Designing a minibinder against the repressor protein CI

The target is Repressor protein CI, which may be shown here as a single domain.

Target sequence: MKEFIGGKDVISRIMEAYGFANRRLLAEHLGMPHSTFGTWAKRGFFPAELVIRCVSETGARLDYVAYGNEPIFDNSDDLKYFHTIKLESGKSFIVENKPFLLPYLPNLDSRESYDKVFRIDEDNHTYFATSDYGNLVDGEYFVIVENSHLIRYITVLPAGKIRVDGGKFSFECELSDIDVVGKVILKMEKM

Starting binder, a minibinder: ERVDIPEAFPSFSGFFDALLEYLERGGTPDDFPSVVPPPEDLNPIEFLVMVSRARRLARRARR

Co-folded model of the target and the binder:
């Protein structure tokens, strides 16, 4: 068994798990004198009963609260960083990866399917698009038309044609006339 | 005939040419990184753009 290490850090992890901003709030919750935590931190005391209570009440992992091993909760990997472009005046610019919470994206076949998703930031809009969209169906896509990088609505037409909407003018073409990079699966607008 | 990589990705022309040839022979894009490892500085979105461009060019070459 790995040795338990008391002191300030275990108390801080307990506060983190409960979501308390200060030791007074923790003391009130536990029905304990506020000064107790200062004494424990000073002496390097490991409060084993409080660790067990914390895990039981908050759902934080024992391994985190006791030893500091990430993550704090089993579901803490809901945050994913996505490869991101800034879309501006028909051009794409690679920018830093940006985070988003997976529960707010459409459900995909597997966790690995989110590795095919990328983020597109354009003015007041944020889009998430997947390169793994299967057959072309009606919907919004990140496309390249004559070297312009655009978000457009594609409608599948008879005889192998498509209709492209969302610019000043709509047009029809064949799929081989444009580059379809990914299918938009989430569109968000900042108001 | 071969087409240059779009203006956004000129430094990867050799990799793009290999990708285009692979797709013209009917290769599956998801398998290409196992055939020719991508440059380490190639961003995954840049690869997706390259794939989409190469697919379009391969289709036009068959017309």
């Amino acid at each position: 068994m790995k040795e338990f290490i008391g002191g300030k850090d275990v108390i801080s992890r307990i506060m983190e798990a409960y979501g308390f901003a200060n030791r007074r709030l923790l003391a009130e919750h536990l029905g304990m004198p506020h000064s107790t935590f200062g004494t424990w931190a000073k002496r390097g005391f490991f409060p084993a009963e409080l660790v067990i209570r914390c895990v039981s009440e908050t759902g934080a992992r024992l391994d985190y609260v006791a030893y500091g091993n990430e993550p704090i909760f089993d579901n803490s990997d809901d945050l994913k960083y996505f490869h991101t472009i800034k879309l501006e005046s028909g051009k794409s610019f690679i920018v830093e990866n940006k985070p988003f919470l997976l529960p707010y994206l459409p459900n995909l076949d597997s966790r690995e399917s989110y590795d095919k998703v990328f983020r597109i930031d354009e003015d007041n809009h944020t889009y998430f698009a997947t390169s793994d969209y299967g057959n072309l169906v009606d919907g919004e896509y990140f496309v390249i038309v004559e070297n312009s990088h655009l978000i457009r609505y594609i409608t599948v037409l008879p005889a192998g044609k498509i209709r492209v909407d969302g610019g000043k003018f709509s047009f029809e073409c064949e799929l081989s006339d444009i580059d379809v990079v990914g299918k938009v699966i989430l569109k968000m607008e900042k108001m | 005939e071969r087409v240059d990589i779009p203006e956004a990705f000129p430094s990867f022309s050799g990799f793009f040419d290999a990708l285009l040839e692979y797709l013209e022979r009917g290769g599956t894009p998801d398998d290409f990184p196992s055939v020719v490892p991508p440059p380490e500085d190639l961003n995954p979105i840049e690869f997706l753009v390259m794939v989409s461009r190469a697919r379009r060019l391969a289709r036009r070459a068959r017309r």

Every structure and every statement about better or worse binding on this page comes from computation, not from an experiment.

Round 1 makes two mutations to the starting design, Arg56Glu and Arg59Pro, both in the binder's helix 3. The pair scores far below the template, which stays unchanged. In the template, Arg56 lies along target residues Ser176 to Asp179 and forms a salt bridge with Asp179, while Arg59 lightly touches Leu175 and Ser176. With both changed, the model gives no reliable placement. Glu56 would bring negative charge towards Asp177 and Asp179, a likely reason for the drop, though Pro59 may contribute.

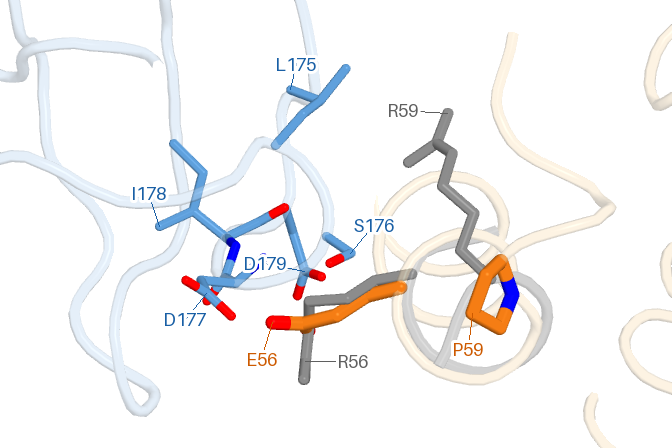
Arg56Glu and Arg59Pro, laid onto the earlier design's pose, near target residues Asp177 and Asp179, with the old side chains gray, the new ones orange and the target blue. In every panel, a dashed line is a polar contact in that particular model; only those that persist from model to model count as bonds in the text.

Round 2 combines Glu7Gln in helix 1 with Ser52Tyr and Arg60Ser in helix 3. The predicted effect is strongly negative, and the template is kept. Ser52 is a small residue resting against the target's Val181; Glu7 and Arg60 only graze Lys91 and Ser176. The variant has no dependable pose, so its contacts cannot be read. The bulk of Tyr52 beside Val181 may be the problem, but the three mutations are not separated.

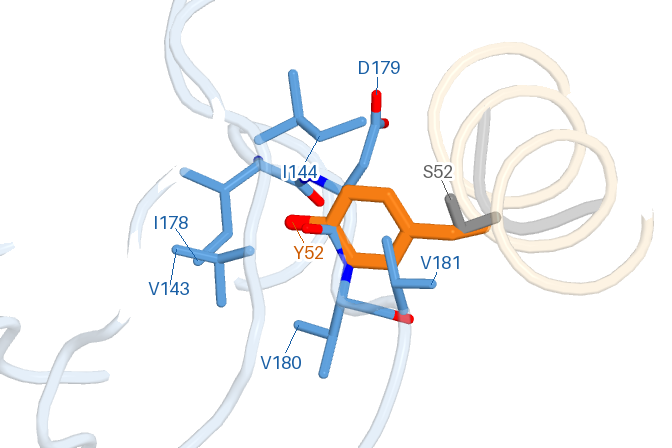
Ser52Tyr, laid onto the earlier design's pose, near target residues Asp179 and Val181.

Round 3 pairs Asn43Asp, in the loop before helix 3, with Ser52Glu. It underperforms the template by a wide margin in silico and is dropped. Asn43 sits against the target's Ile94, and Ser52 against Val181. Both mutations set a negative charge beside a greasy side chain, which plausibly costs more than it gains. The model cannot settle on a pose, and the two effects stay entangled.

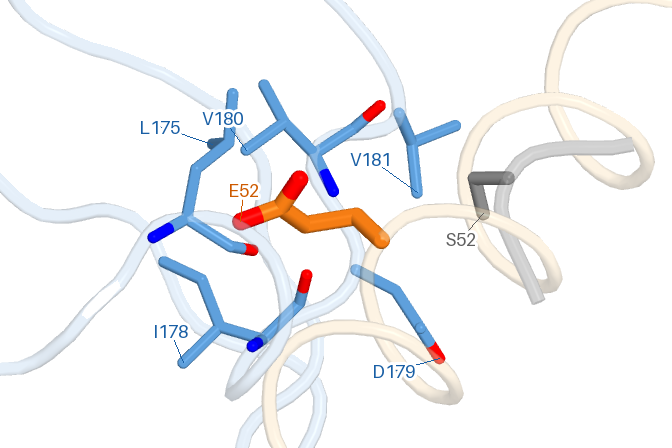
Ser52Glu, laid onto the earlier design's pose, near target residues Asp179 and Val181.

Round 4 is a single mutation, Ile45Met, near the start of helix 3. It comes out ahead in the prediction and becomes the new template. Ile45 nestles among the target's His83, Thr84, Ile85 and Phe118; Met45 keeps all of these but Thr84. Its own contacts therefore don't explain the gain. Elsewhere the binder picks up contacts, with Val3 meeting Glu28, Ile5 meeting His149 and Glu7 meeting Asn147, and these may matter more.

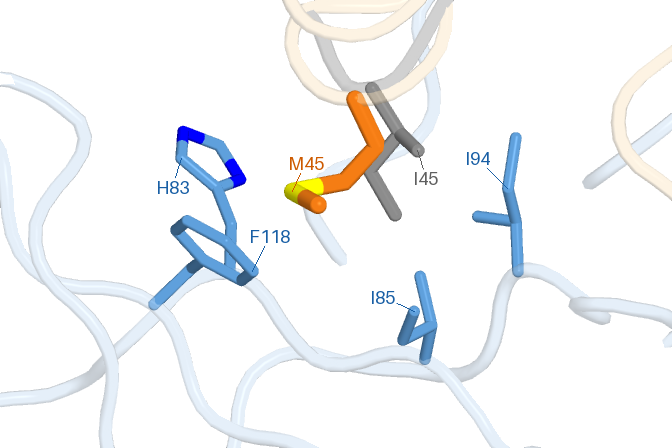
Ile45Met, with the old binder laid onto the new pose, near target residues His83, Ile85 and Phe118.

Round 5 tests Pro6Glu in helix 1, with Met45 in place. It scores above the template and is carried forward. Pro6 has no steady contact with the target, whereas Glu6 packs on Asn147 and His149 and hydrogen-bonds to His149. A carboxylate can make such a bond and proline's side chain cannot, which probably helps. The change has a price: Val3 loses its contacts with Leu25 and Glu28 and its backbone hydrogen bond with Ile94.

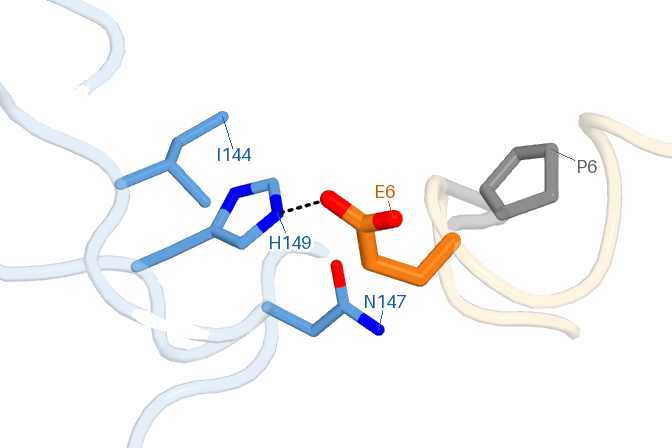
Pro6Glu, near target residues Asn147 and His149.

Round 6 changes Leu48, in the middle of helix 3, with Leu48Phe. On this template it falls far behind in the prediction, and Leu48 stays. Leu48 packs on the target's Phe118, Ser131 and Val181. Phe is also hydrophobic, so a loss of greasy character is not the explanation; its larger size may not fit here. No trustworthy pose is available to check that.

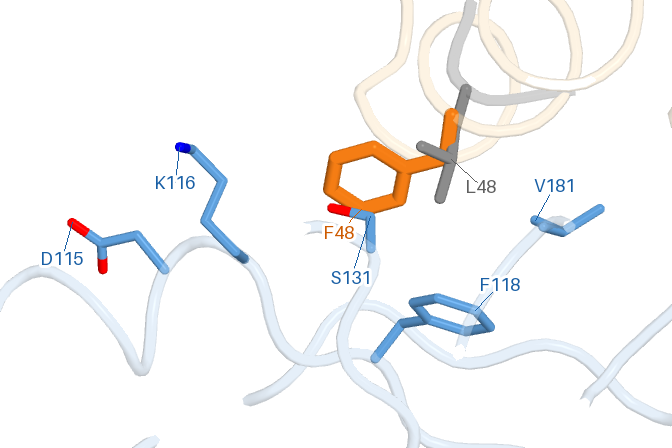
Leu48Phe, near target residues Phe118, Ser131 and Val181.

Round 7 tries Asn43His. It scores level with the template, and Asn43 is retained. Asn43 touches the target's Ile94, while His43 touches Ile94 and also His83. The extra neighbor brings no clear predicted benefit, and the contacts do not say why.

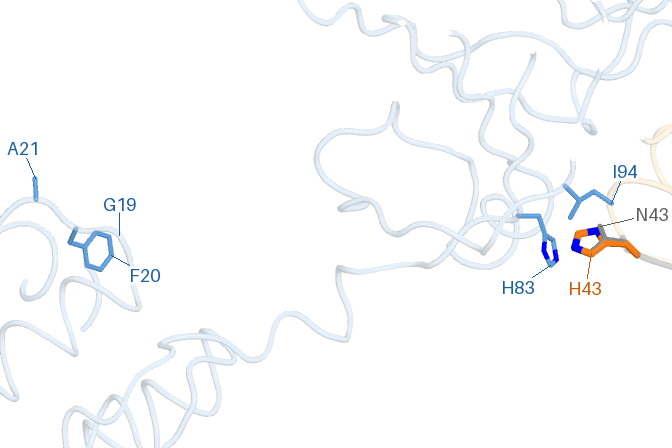
Asn43His, near target residues His83 and Ile94.

Round 8 joins Asp30Glu in helix 2 to Met45Ile, which puts back the isoleucine of the starting design. Together they outperform the template in silico, and both are adopted. Asp30 forms a salt bridge with the target's Lys116, but Glu30 only brushes it. Ile45 regains Thr84 while keeping His83, Ile85 and Phe118. The branched Ile may suit this pocket once Glu6 is present, but the round cannot say which mutation brings the gain.

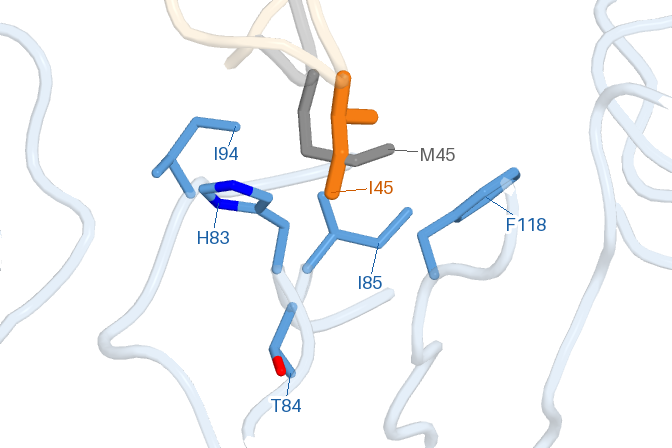
Met45Ile, near target residues His83, Thr84, Ile85 and Phe118.

Round 9 replaces a charged side chain with an aromatic one, Arg56Phe. The predicted effect is strongly negative, so Arg56 remains. Arg56 lies along Ser176, Asp177, Ile178 and Asp179 and pairs with Asp179 in a salt bridge; Phe56 has only a slight contact with Asp179. Phe carries no positive charge to answer this acidic stretch, the likeliest cause of the loss. New hydrogen bonds from Ser52 to Asp179 and from Arg53 to Asn147 do not make up for it.

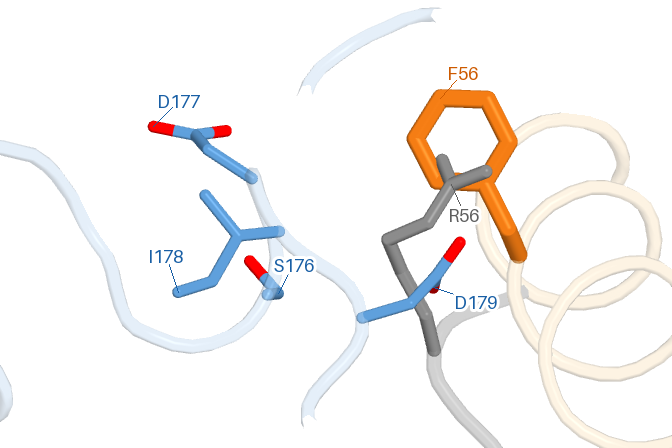
Arg56Phe, near target residues Ser176, Asp177, Ile178 and Asp179.

Round 10 brings three mutations, Glu1Gln at the start of the chain, Arg56Ser, and Arg63Tyr at its end. The set scores far below the template and is rejected. Arg56 has the salt bridge just described, and Arg63 forms one with the target's Glu174 plus a hydrogen bond to Ser176; Glu1 scarcely meets Glu28. Losing two positive charges from an acidic edge is a reasonable explanation, although the model offers no firm pose and the mutations are not tested apart.

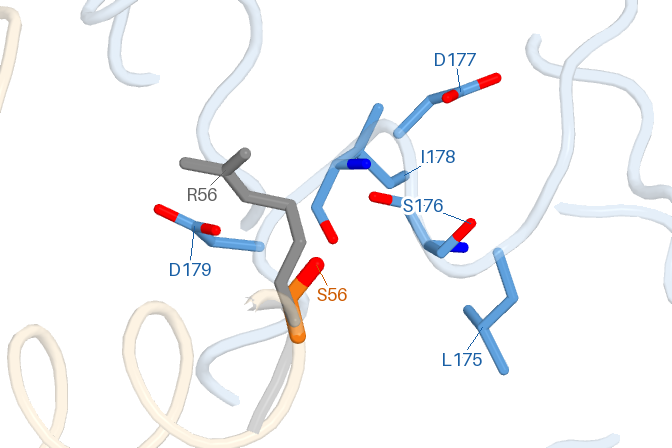
Arg56Ser, laid onto the earlier design's pose, near target residues Asp177 and Asp179.

Round 11 pairs Glu30Asn with Arg53Leu. This one lands far behind in the prediction, and the template stands. Arg53, in helix 3, packs on the target's Asp179 and forms a salt bridge with it; Glu30 has little contact with Lys116. Leu53 cannot pair with the aspartate's charge, which may account for much of the drop. The pose is too uncertain to confirm this, and Glu30Asn could also play a part.

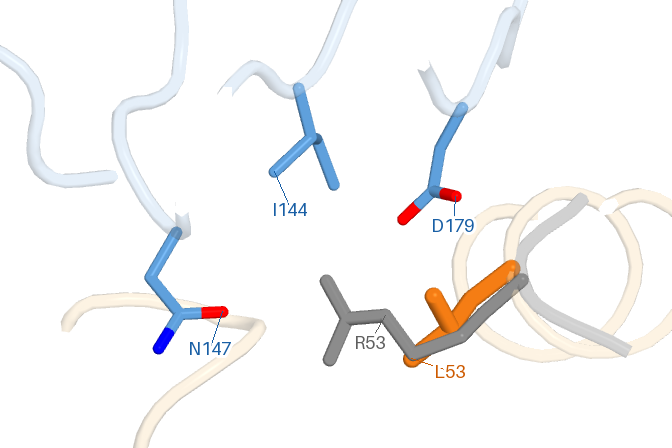
Arg53Leu, laid onto the earlier design's pose, near target residues Asn147 and Asp179.

Round 12 mutates three positions at once: Glu6Ala, Glu30Gln and Leu48Gln. It underperforms badly in silico, and none of them is kept. Ala6 loses the packing on Asn147 and His149 and the hydrogen bond to His149. Gln48 gains a hydrogen bond to Ser131 but no longer packs on Phe118, and Gln30 barely meets Asp132. Putting a polar side chain where Leu48 met Phe118 may hurt, as may the loss of Glu6; the round cannot rank them.

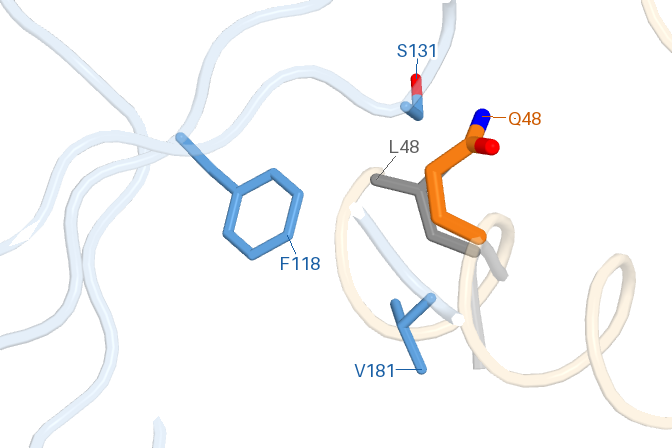
Leu48Gln, near target residues Phe118 and Ser131.

Round 13 combines Glu6Ser, Leu42Ile in the loop before helix 3, and Arg60Asn. The result is far below the template, which is left as it is. Glu6 gives up Asn147 and His149, and Ser6 instead packs on Lys91 and hydrogen-bonds to the backbone of Ser92. Arg60 has a salt bridge with Asp177 and a hydrogen bond to the backbone of Ser176, but Asn60 just grazes Ser176. Leu42 touches Ala21 only lightly, and Ile42 not steadily. The lost charge pairing at Arg60 is one plausible cause among several.

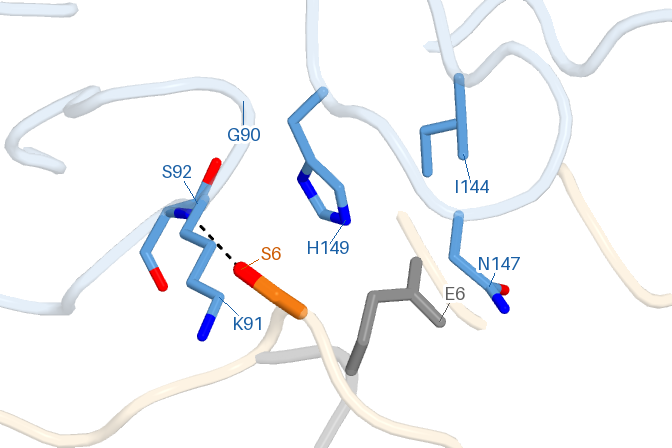
Glu6Ser, near target residues Lys91, Ser92, Asn147 and His149.

Round 14 makes the mutations Ile5Val, Pro44Tyr and Val49Glu. Its predicted effect is strongly negative, and the template is unchanged. Ile5 packs on Ser92, Ile94 and His149 while its backbone hydrogen-bonds with that of Ser92; Pro44 rests on His83; Val49 packs on Ile144 and Val181. Glu49 would set a charge against those two aliphatic residues, a likely penalty. The pose is unreliable, however, and no single mutation can be blamed.

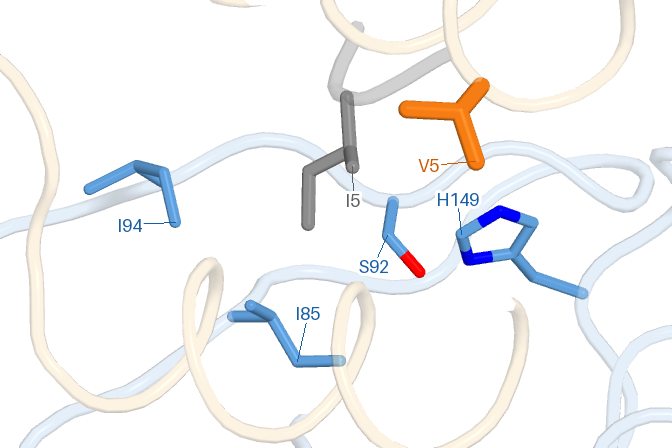
Ile5Val, laid onto the earlier design's pose, near target residues Ser92, Ile94 and His149.

Round 15 is Ile45Leu alone. It scores below the template, plainly though not drastically, and Ile45 stays. Leu45 keeps His83, Thr84, Ile85 and Phe118 and adds Ile94, so its own contacts do not explain the decline. Nearby, Val49 loses Val181 while Leu48 gains it. The two side chains differ mainly in shape, and this pocket may be sensitive to that.

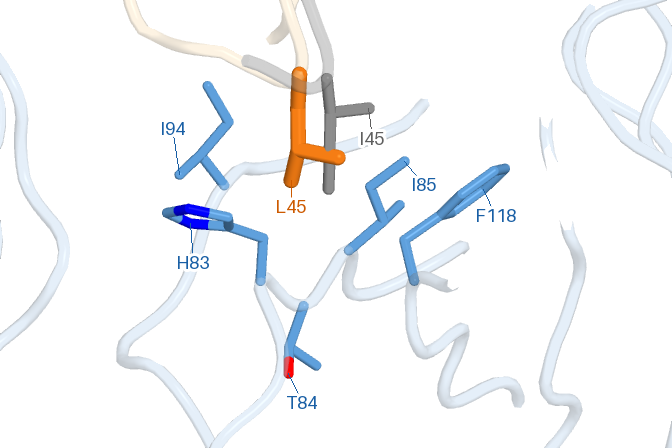
Ile45Leu, near target residues His83, Thr84, Ile85, Ile94 and Phe118.

Round 16 puts Glu40Gln, in the loop before helix 3, together with Leu48Phe and Ser52Ala. The trio comes out ahead in the prediction and is taken up whole. Phe48 keeps Phe118 and Ser131 and adds Lys116, as its larger side chain might allow. Ala52 still packs on Asp179 and Val181, and Gln40 grazes Ala21 just as Glu40 does. Leu48Phe fares badly alone in round 6, but on a template with Met45 and Asp30, so its success here may depend on its partners, the changed template or both.

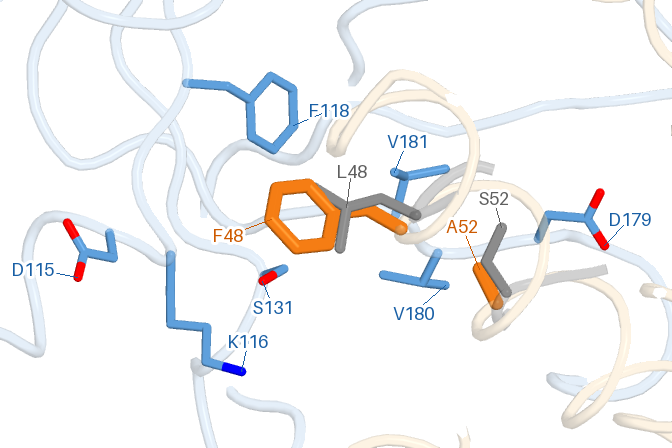
Leu48Phe and Ser52Ala, near target residues Lys116, Phe118, Ser131, Asp179 and Val181.

The round 16 design is the best overall, and is predicted to be far better than the start. It differs from it by Pro6Glu, Asp30Glu, Glu40Gln, Leu48Phe and Ser52Ala.

Final binder: ERVDIEEAFPSFSGFFDALLEYLERGGTPEDFPSVVPPPQDLNPIEFFVMVARARRLARRARR

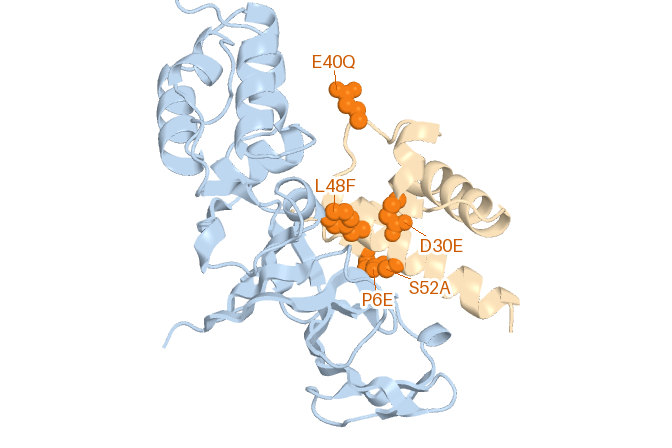
The whole final complex, with the target pale blue, the binder pale orange and the side chains that differ from the start shown as orange spheres.

For this target, the predictions favor a binder whose helix 3 is greasy at one end and positively charged at the other. Near its start, position 45 wants a hydrophobic side chain beside His83, Thr84, Ile85 and Phe118. Ile is in the best design and Leu is worse there; Met helps in an earlier template, so the preference depends on context. Position 48 also faces Phe118: Leu and Phe both appear in good designs, but Phe only in the right company, and Gln sits in a failed combination. Val49 meets Ile144 and Val181, where a charge looks risky. Position 52 appears to want something small, Ser or Ala, since the sets containing Tyr or Glu do poorly.

Further along, Arg53, Arg56, Arg59 and Arg60 line the target's stretch from Leu175 to Asp179, with Asp177 and Asp179 supplying the negative charge. Arg56 has the clearest support: Phe alone is far worse, and the sets with Glu or Ser fail too. Keeping Arg at 53 and 60 is sensible, but their replacements are tested only alongside other mutations.

In helix 1, Glu6 is favored over Pro for its contact with His149, and Ile5 adds packing and a backbone hydrogen bond with Ser92. Position 43 tolerates Asn or His. What to avoid, on these predictions, is negative or bulky side chains against Val181 and the loss of positive charge opposite Asp177 and Asp179.